A nanobody against a HicB family antitoxin

An isoleucine on a beta strand marks this binding site, which also takes in a helix and several loops. The target is a HicB family antitoxin from a type II toxin-antitoxin system of a Bacteroidales bacterium, and the binder is a 113-residue nanobody. All structures and binding outcomes here are computed, not measured.

Target sequence: MKKKVTAVIETGPDHRYSIYSCDECLPYGVIGTGDTIPEAKEDFMCAYEEVKASIVESGEPFIDAEFVFRYDIPSFLQEFAYAFTLSGLERITGINQKQLGHYVSGYRKPSAKTIRRMEEGIHKFCEHLSEIHFVGV

Starting binder: DVQLVESGGGLVQPGGSLRLSCAASESIFRYPNMAWYRQGPGEQRELVAVINRRGSTKYADSVKGRFTISRDNAKNMVYLLMSNLRPEDTAVYYCNRFGPGPWGQGTQVTVSS

In silico complex, binder last:
Amino acid sequence: MKKKVTAVIETGPDHRYSIYSCDECLPYGVIGTGDTIPEAKEDFMCAYEEVKASIVESGEPFIDAEFVFRYDIPSFLQEFAYAFTLSGLERITGINQKQLGHYVSGYRKPSAKTIRRMEEGIHKFCEHLSEIHFVGV
Amino acid sequence: DVQLVESGGGLVQPGGSLRLSCAASESIFRYPNMAWYRQGPGEQRELVAVINRRGSTKYADSVKGRFTISRDNAKNMVYLLMSNLRPEDTAVYYCNRFGPGPWGQGTQVTVSS
């Protein structure tokens, strides 16, 4: 039986990504890093398998985890900077771009309300994109 | 038998530095993660820093930029370099495999003038 556990994607000062899981329902933690999100996820899953192997080898019971990866706001903004300007994200989410800049720098942490607005705006934008069809096909 | 030995604690003035050491048995050090925890008077033990075999690290927000965890795999040693110490850093510091026990006796760090 696997426990569903959040693995948090965050950024460091060096612009690398860090993924960690330190959930109270598990007797172990996992960390991974990478220059890109796919690399960090791969490193994280390798680290998970290493932790699993070590616990099993010790003869201790192992509780399997199923990870749900979730971005913090700064890691999302950094990952998708190639596709969005802060002014574009303001247009999409309704969140002031100066405020978004404060989240990128870590100067301010977003409220739960702000996180929901961010996610809703992005999801609605994705729905709009999926409706686009081009002539000539 | 003895699996973890922490050392290097002491009395230091605010703004000072200390370097903690943890000697781990081979059976403990084979685990991929090593961590430092601390427990202040009347408080619960809290994670301070973790480092894995690949060198990836994670720090508690209260110590970011001031503390550095490192490891020497050849010597089975883990270190915590603490700089710019504050009275709030006063605690017994423990190293651990970032999971359930075992726990050592810890090393006391006291920051006061």

Numbering runs sequentially along each chain, not by an antibody scheme. Each mutant is made from the current lead, initially the starting binder, and its changes are kept only if it takes the lead.

Binder V50, in CDR2, rests against target I31, while binder R54 forms salt bridges with D43 and E50 on the target helix. Would V50M with R54D disrupt binding? Yes, predicted binding is severely disrupted, and no reliable pose emerges. Aspartate probably repels the two acids, though the changes are not tested separately.

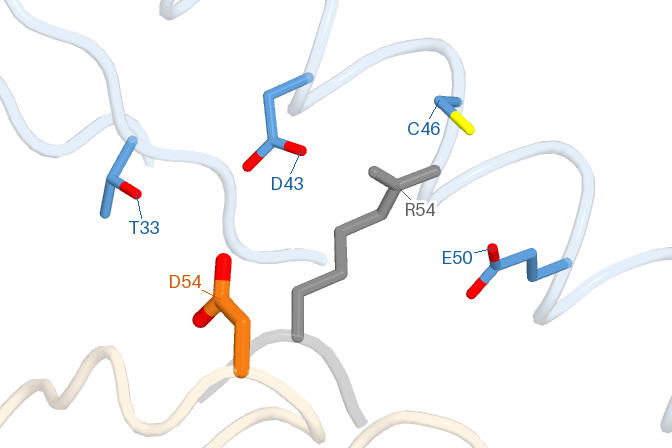
Binder change R54D near target D43 and E50, with the old side chain gray, the new one orange and target residues blue. Only one of the repeated predictions is pictured each time, with dashes for its possible hydrogen bonds; the description keeps to bonds found in a majority of the models.

Binder K58, in CDR2, pairs with target E10 and leans on Y20. Had the binder carried K58R, would it hold on more firmly? Yes, it is predicted to, and this mutant becomes the current lead. Arginine keeps both contacts and adds a hydrogen bond to Y20, suggesting that its broad guanidinium group serves both partners better.

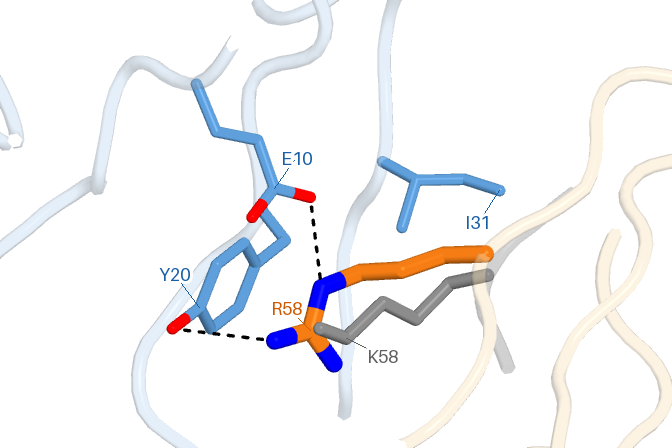
Binder change K58R with target E10, Y20 and I31.

Binder F98, in CDR3, lies against target G29 and V30 and makes a backbone-to-backbone hydrogen bond with G29. What would you expect from F98R? Expect much weaker binding. Arginine still touches G29 and pairs with target D23, but binder D61 loses its salt bridge to target K109, and binder P100 leaves target P27. A new charge pair apparently cannot replace the ring's fit.

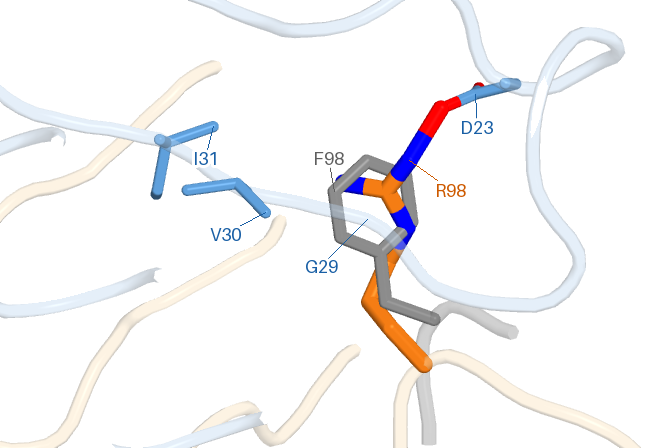
Binder change F98R with target D23, G29 and V30.

Binder R54 bridges target D43 and E50. Does R54Y leave binding intact? No, it greatly impairs predicted binding, leaving no trustworthy pose. A neutral ring presumably cannot satisfy two negative charges.

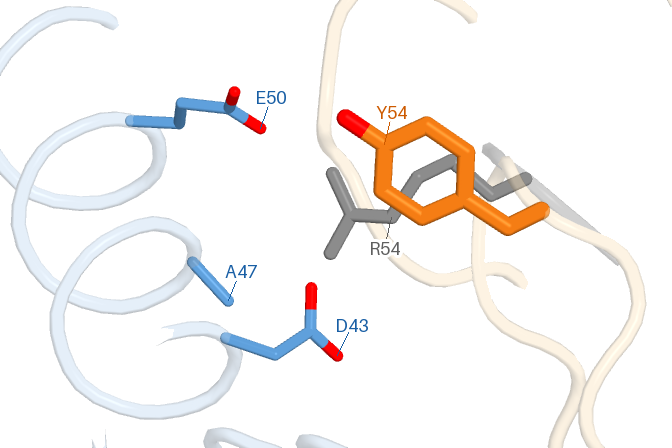
Binder change R54Y with target D43, A47 and E50.

Binder Y31, in CDR1, covers S54 and I55 on the target helix and hydrogen-bonds to target S58. How does Y31G compare with the current lead? It is predicted to fall far short. Glycine only grazes S54, and binder R97 loses its salt bridge to target E60. The ring likely supplies packing that also steadies nearby contacts.

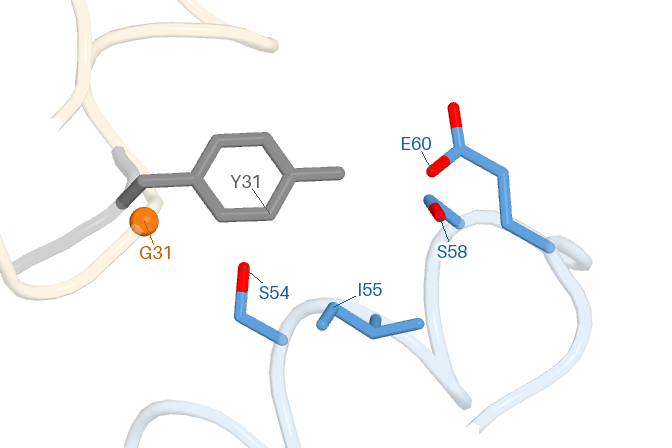
Binder change Y31G with target S54, I55, S58 and E60.

Binder S56, in CDR2, touches and hydrogen-bonds to T33 on the target strand. Is S56Y better, worse or the same? Worse, by prediction. Tyrosine hydrogen-bonds to target E10 and S18 and contacts S18, I31 and T33, while binder Y31 loses its bond to target S58. Accommodating the ring may cost more than the new contacts repay.

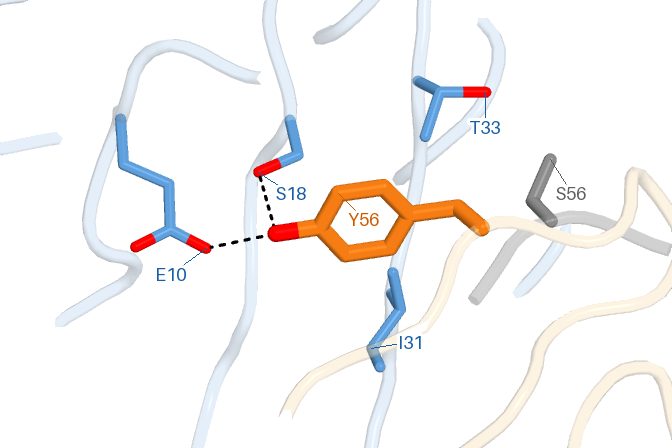
Binder change S56Y with target E10, S18, I31 and T33.

Would R54G, which removes the binder side chain that pairs with target D43 and E50, disrupt binding? Yes, modelled binding drops sharply. Glycine makes no lasting contact, and a salt bridge from binder R53 to E50 does not make up the loss. Together with the earlier replacements, this points to a need for positive charge at position 54 itself.

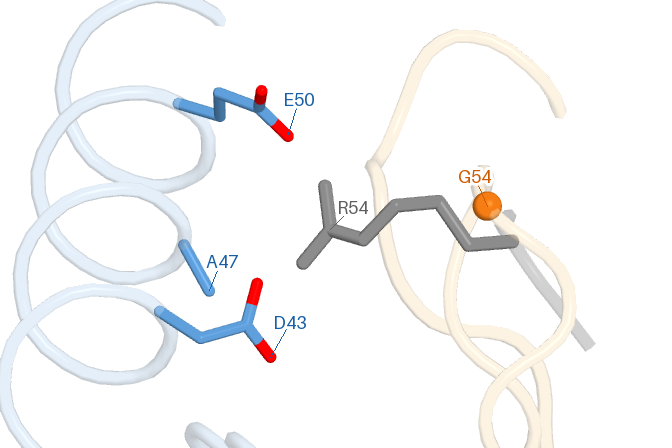
Binder change R54G with target D43, A47 and E50.

Binder S56 offers target T33 a small, polar partner. Had it been changed by S56I, would the grip be firmer? No, it is predicted to be less firm. Isoleucine touches T33 without a hydrogen bond, and binder Y31 again loses its bond to target S58. A larger, nonpolar group seems ill suited here.

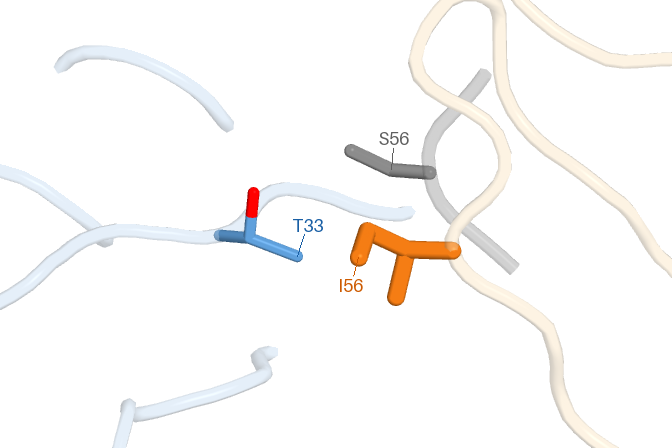
Binder change S56I with target T33.

Binder N52, in CDR2, sits against target I31. What would you expect from N52Y? Expect far weaker binding. Tyrosine contacts target V30 and I31, and binder F98 reaches target Y28, but binder V50 leaves I31, and binder Y31 and S56 lose their hydrogen bonds to the target. The bulky ring probably pushes its neighbours out of place.

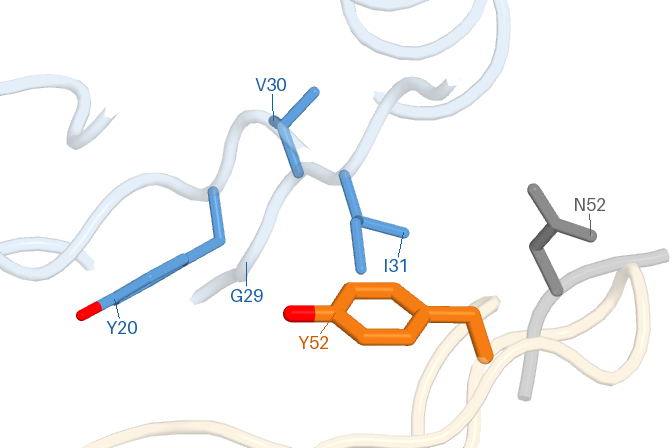
Binder change N52Y with target V30 and I31.

Binder S56 has a hydroxyl group beside target T33, and S56T adds a methyl. Does it leave binding intact? Yes, predicted binding is essentially untouched, so serine stays. Threonine contacts target I31 and T33 without the hydrogen bond, suggesting that small size and polarity matter more than that particular bond.

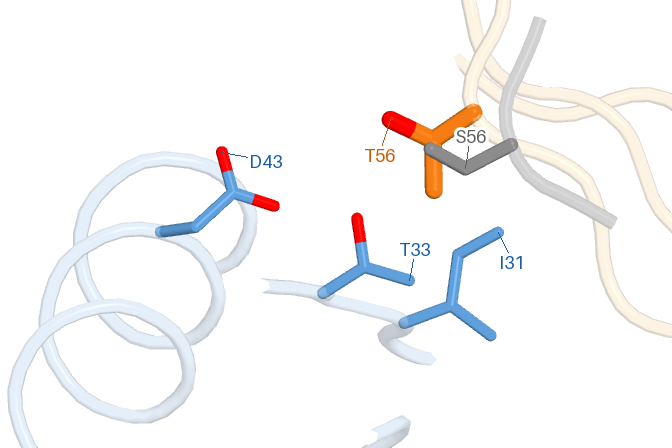
Binder change S56T with target I31, T33 and D43.

Binder N33, in CDR1, hydrogen-bonds to the backbone of target G29. How does N33Y measure up to the current lead? It is predicted to underperform badly. No dependable pose is available to explain why, though the ring may be too large for the space.

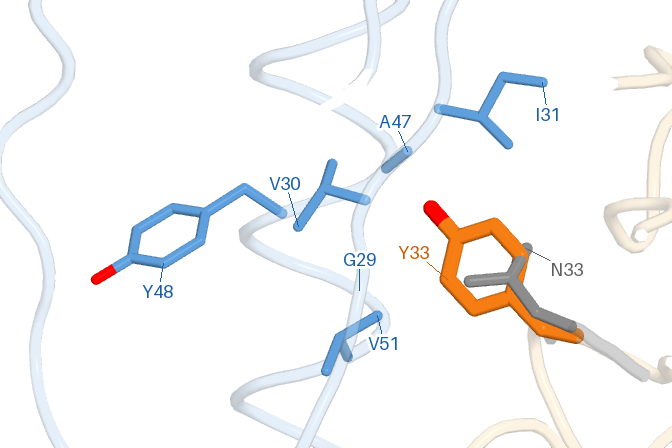
Binder change N33Y with target G29, V30, A47 and V51.

Binder F98 meets target G29 and V30. Is F98S better, worse or the same? Much worse in the computation, with no settled pose. Serine could in principle keep the backbone bond to G29, so the missing hydrophobic ring is the likelier cause.

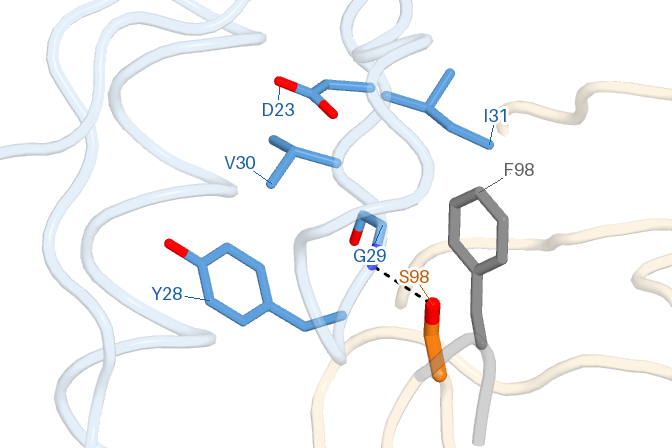
Binder change F98S with target G29, V30 and I31.

Binder R58 engages target E10 and Y20. Would R58S disrupt binding? Yes, predicted binding suffers heavily, and the binder cannot be placed with confidence. Serine probably lacks both the charge for E10 and the reach for Y20.

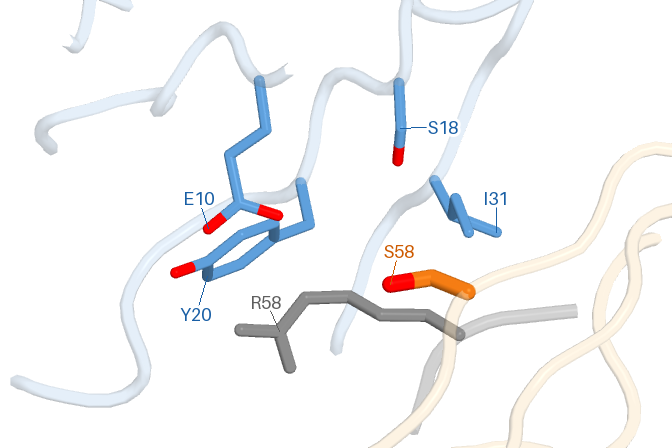
Binder change R58S with target E10, Y20 and I31.

In CDR3, binder F98 bonds to the backbone of target G29, and binder P100 rests on target P27. Had the binder carried F98P and P100A, would it hold more firmly? No, far less firmly by prediction, with no credible pose. Proline has neither an aromatic ring nor a backbone NH, which may explain the loss, although P100A could contribute.

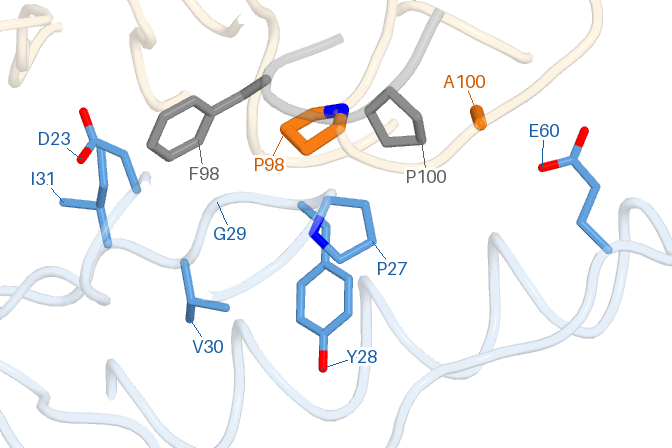
Binder changes F98P and P100A with target P27, G29 and V30.

Binder N33 bonds to the backbone of target G29, and binder N52 touches target I31. What would you expect from N33I with N52S? Expect stronger binding, and both changes enter the current lead. Binder I33 and Y31 now contact target V51, though Y31 loses its bond to target S58. Binder S52 only brushes target I31, which binder R58 now reaches. Hydrophobic packing on the helix and less bulk over the strand may both help, but neither change can be credited alone.

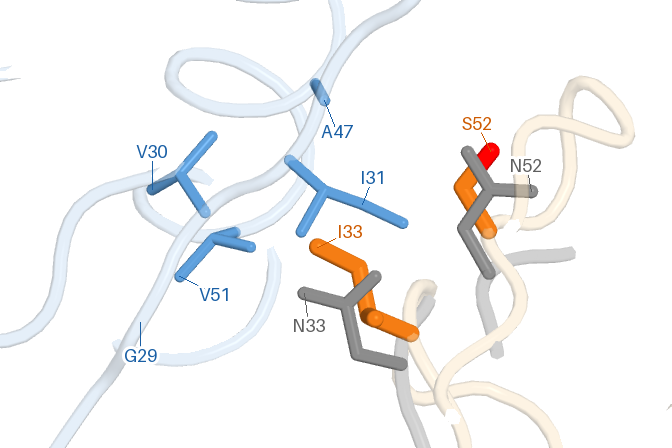
Binder changes N33I and N52S with target G29, I31 and V51.

Binder G99, in CDR3, skims target loop residues P27 and Y28. Does G99D leave binding intact? No, it impairs modelled binding. Aspartate presses on both residues but comes close to target E60. Binder R30 and P32 gain contacts with target S54, while binder Y31 leaves target V51. Repulsion between the two acids likely outweighs the gains.

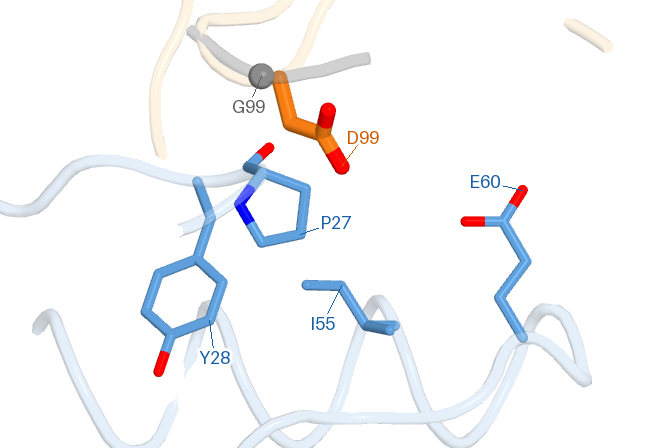
Binder change G99D with target P27, Y28 and E60.

Binder I28, in CDR1, has no consistent contact with the target. How does I28A compare with the current lead? It is predicted to outperform it, and takes its place. Alanine makes no steady contact either, but binder P32, I33 and R54 gain packing against target S54, V30 and A47, respectively. Contacts at position 28 cannot explain this; perhaps the loop settles differently.

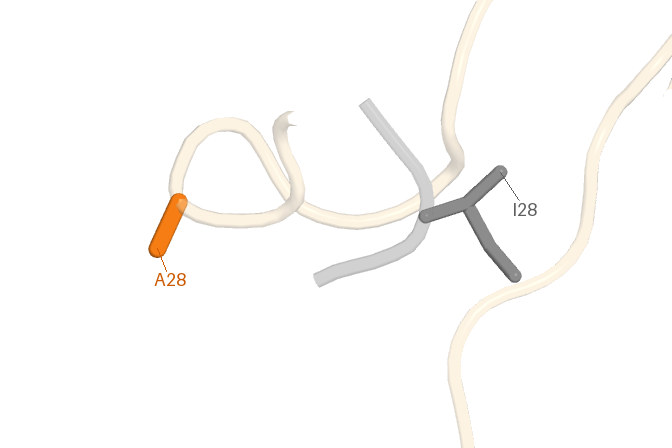
Binder change I28A, with the old binder laid onto the new pose and no target residue close enough to draw.

Binder Y31 lies on target V51 and S54, while binder G99 lightly touches target Y28 and G29. Is Y31Q with G99P better, worse or the same? Far worse, by prediction, and no convincing pose forms. Losing the ring would fit the Y31G result, but proline might also distort CDR3.

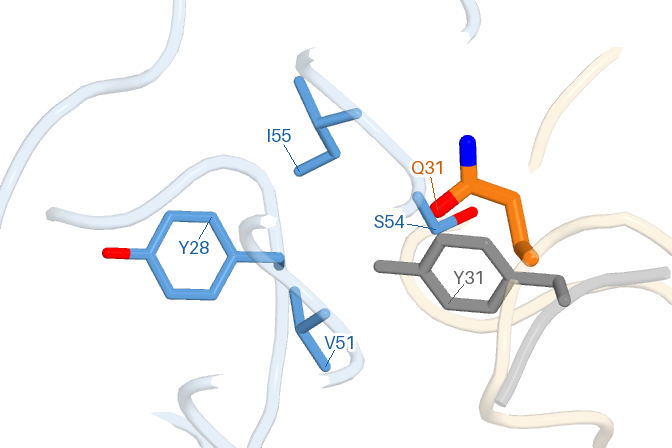
Binder change Y31Q with target V51, S54 and I55.

The best design overall carries I28A, N33I, N52S and K58R. It has a confidently modelled interface and is predicted to bind far better than the starting binder.

Final binder: DVQLVESGGGLVQPGGSLRLSCAASESAFRYPIMAWYRQGPGEQRELVAVISRRGSTRYADSVKGRFTISRDNAKNMVYLLMSNLRPEDTAVYYCNRFGPGPWGQGTQVTVSS

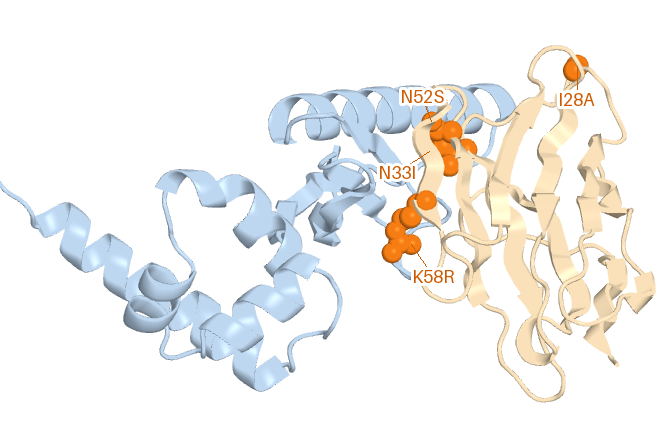
The whole final complex, with the target pale blue, the binder pale orange and side chains that differ from the start as orange spheres.

The predictions favor positive charges facing this target's acids: binder R54 at target D43 and E50, and binder R58 at target E10 and Y20. They also favor aromatic rings, with binder Y31 on the target helix and binder F98 against target C22 and G29 to I31, bonded to the G29 backbone. Salt bridges from binder D61 and R97 to target K109 and E60 appear in the final model, though no mutant changes either binder residue.

Elsewhere on the binder, the predictions favor modest size: isoleucine at 33 together with serine at 52, serine or threonine at 56, and alanine over isoleucine at 28. They argue against tyrosine at 33, 52 or 56, isoleucine at 56, an acid at 99, and giving up the charges at 54 and 58 or the rings at 31 and 98.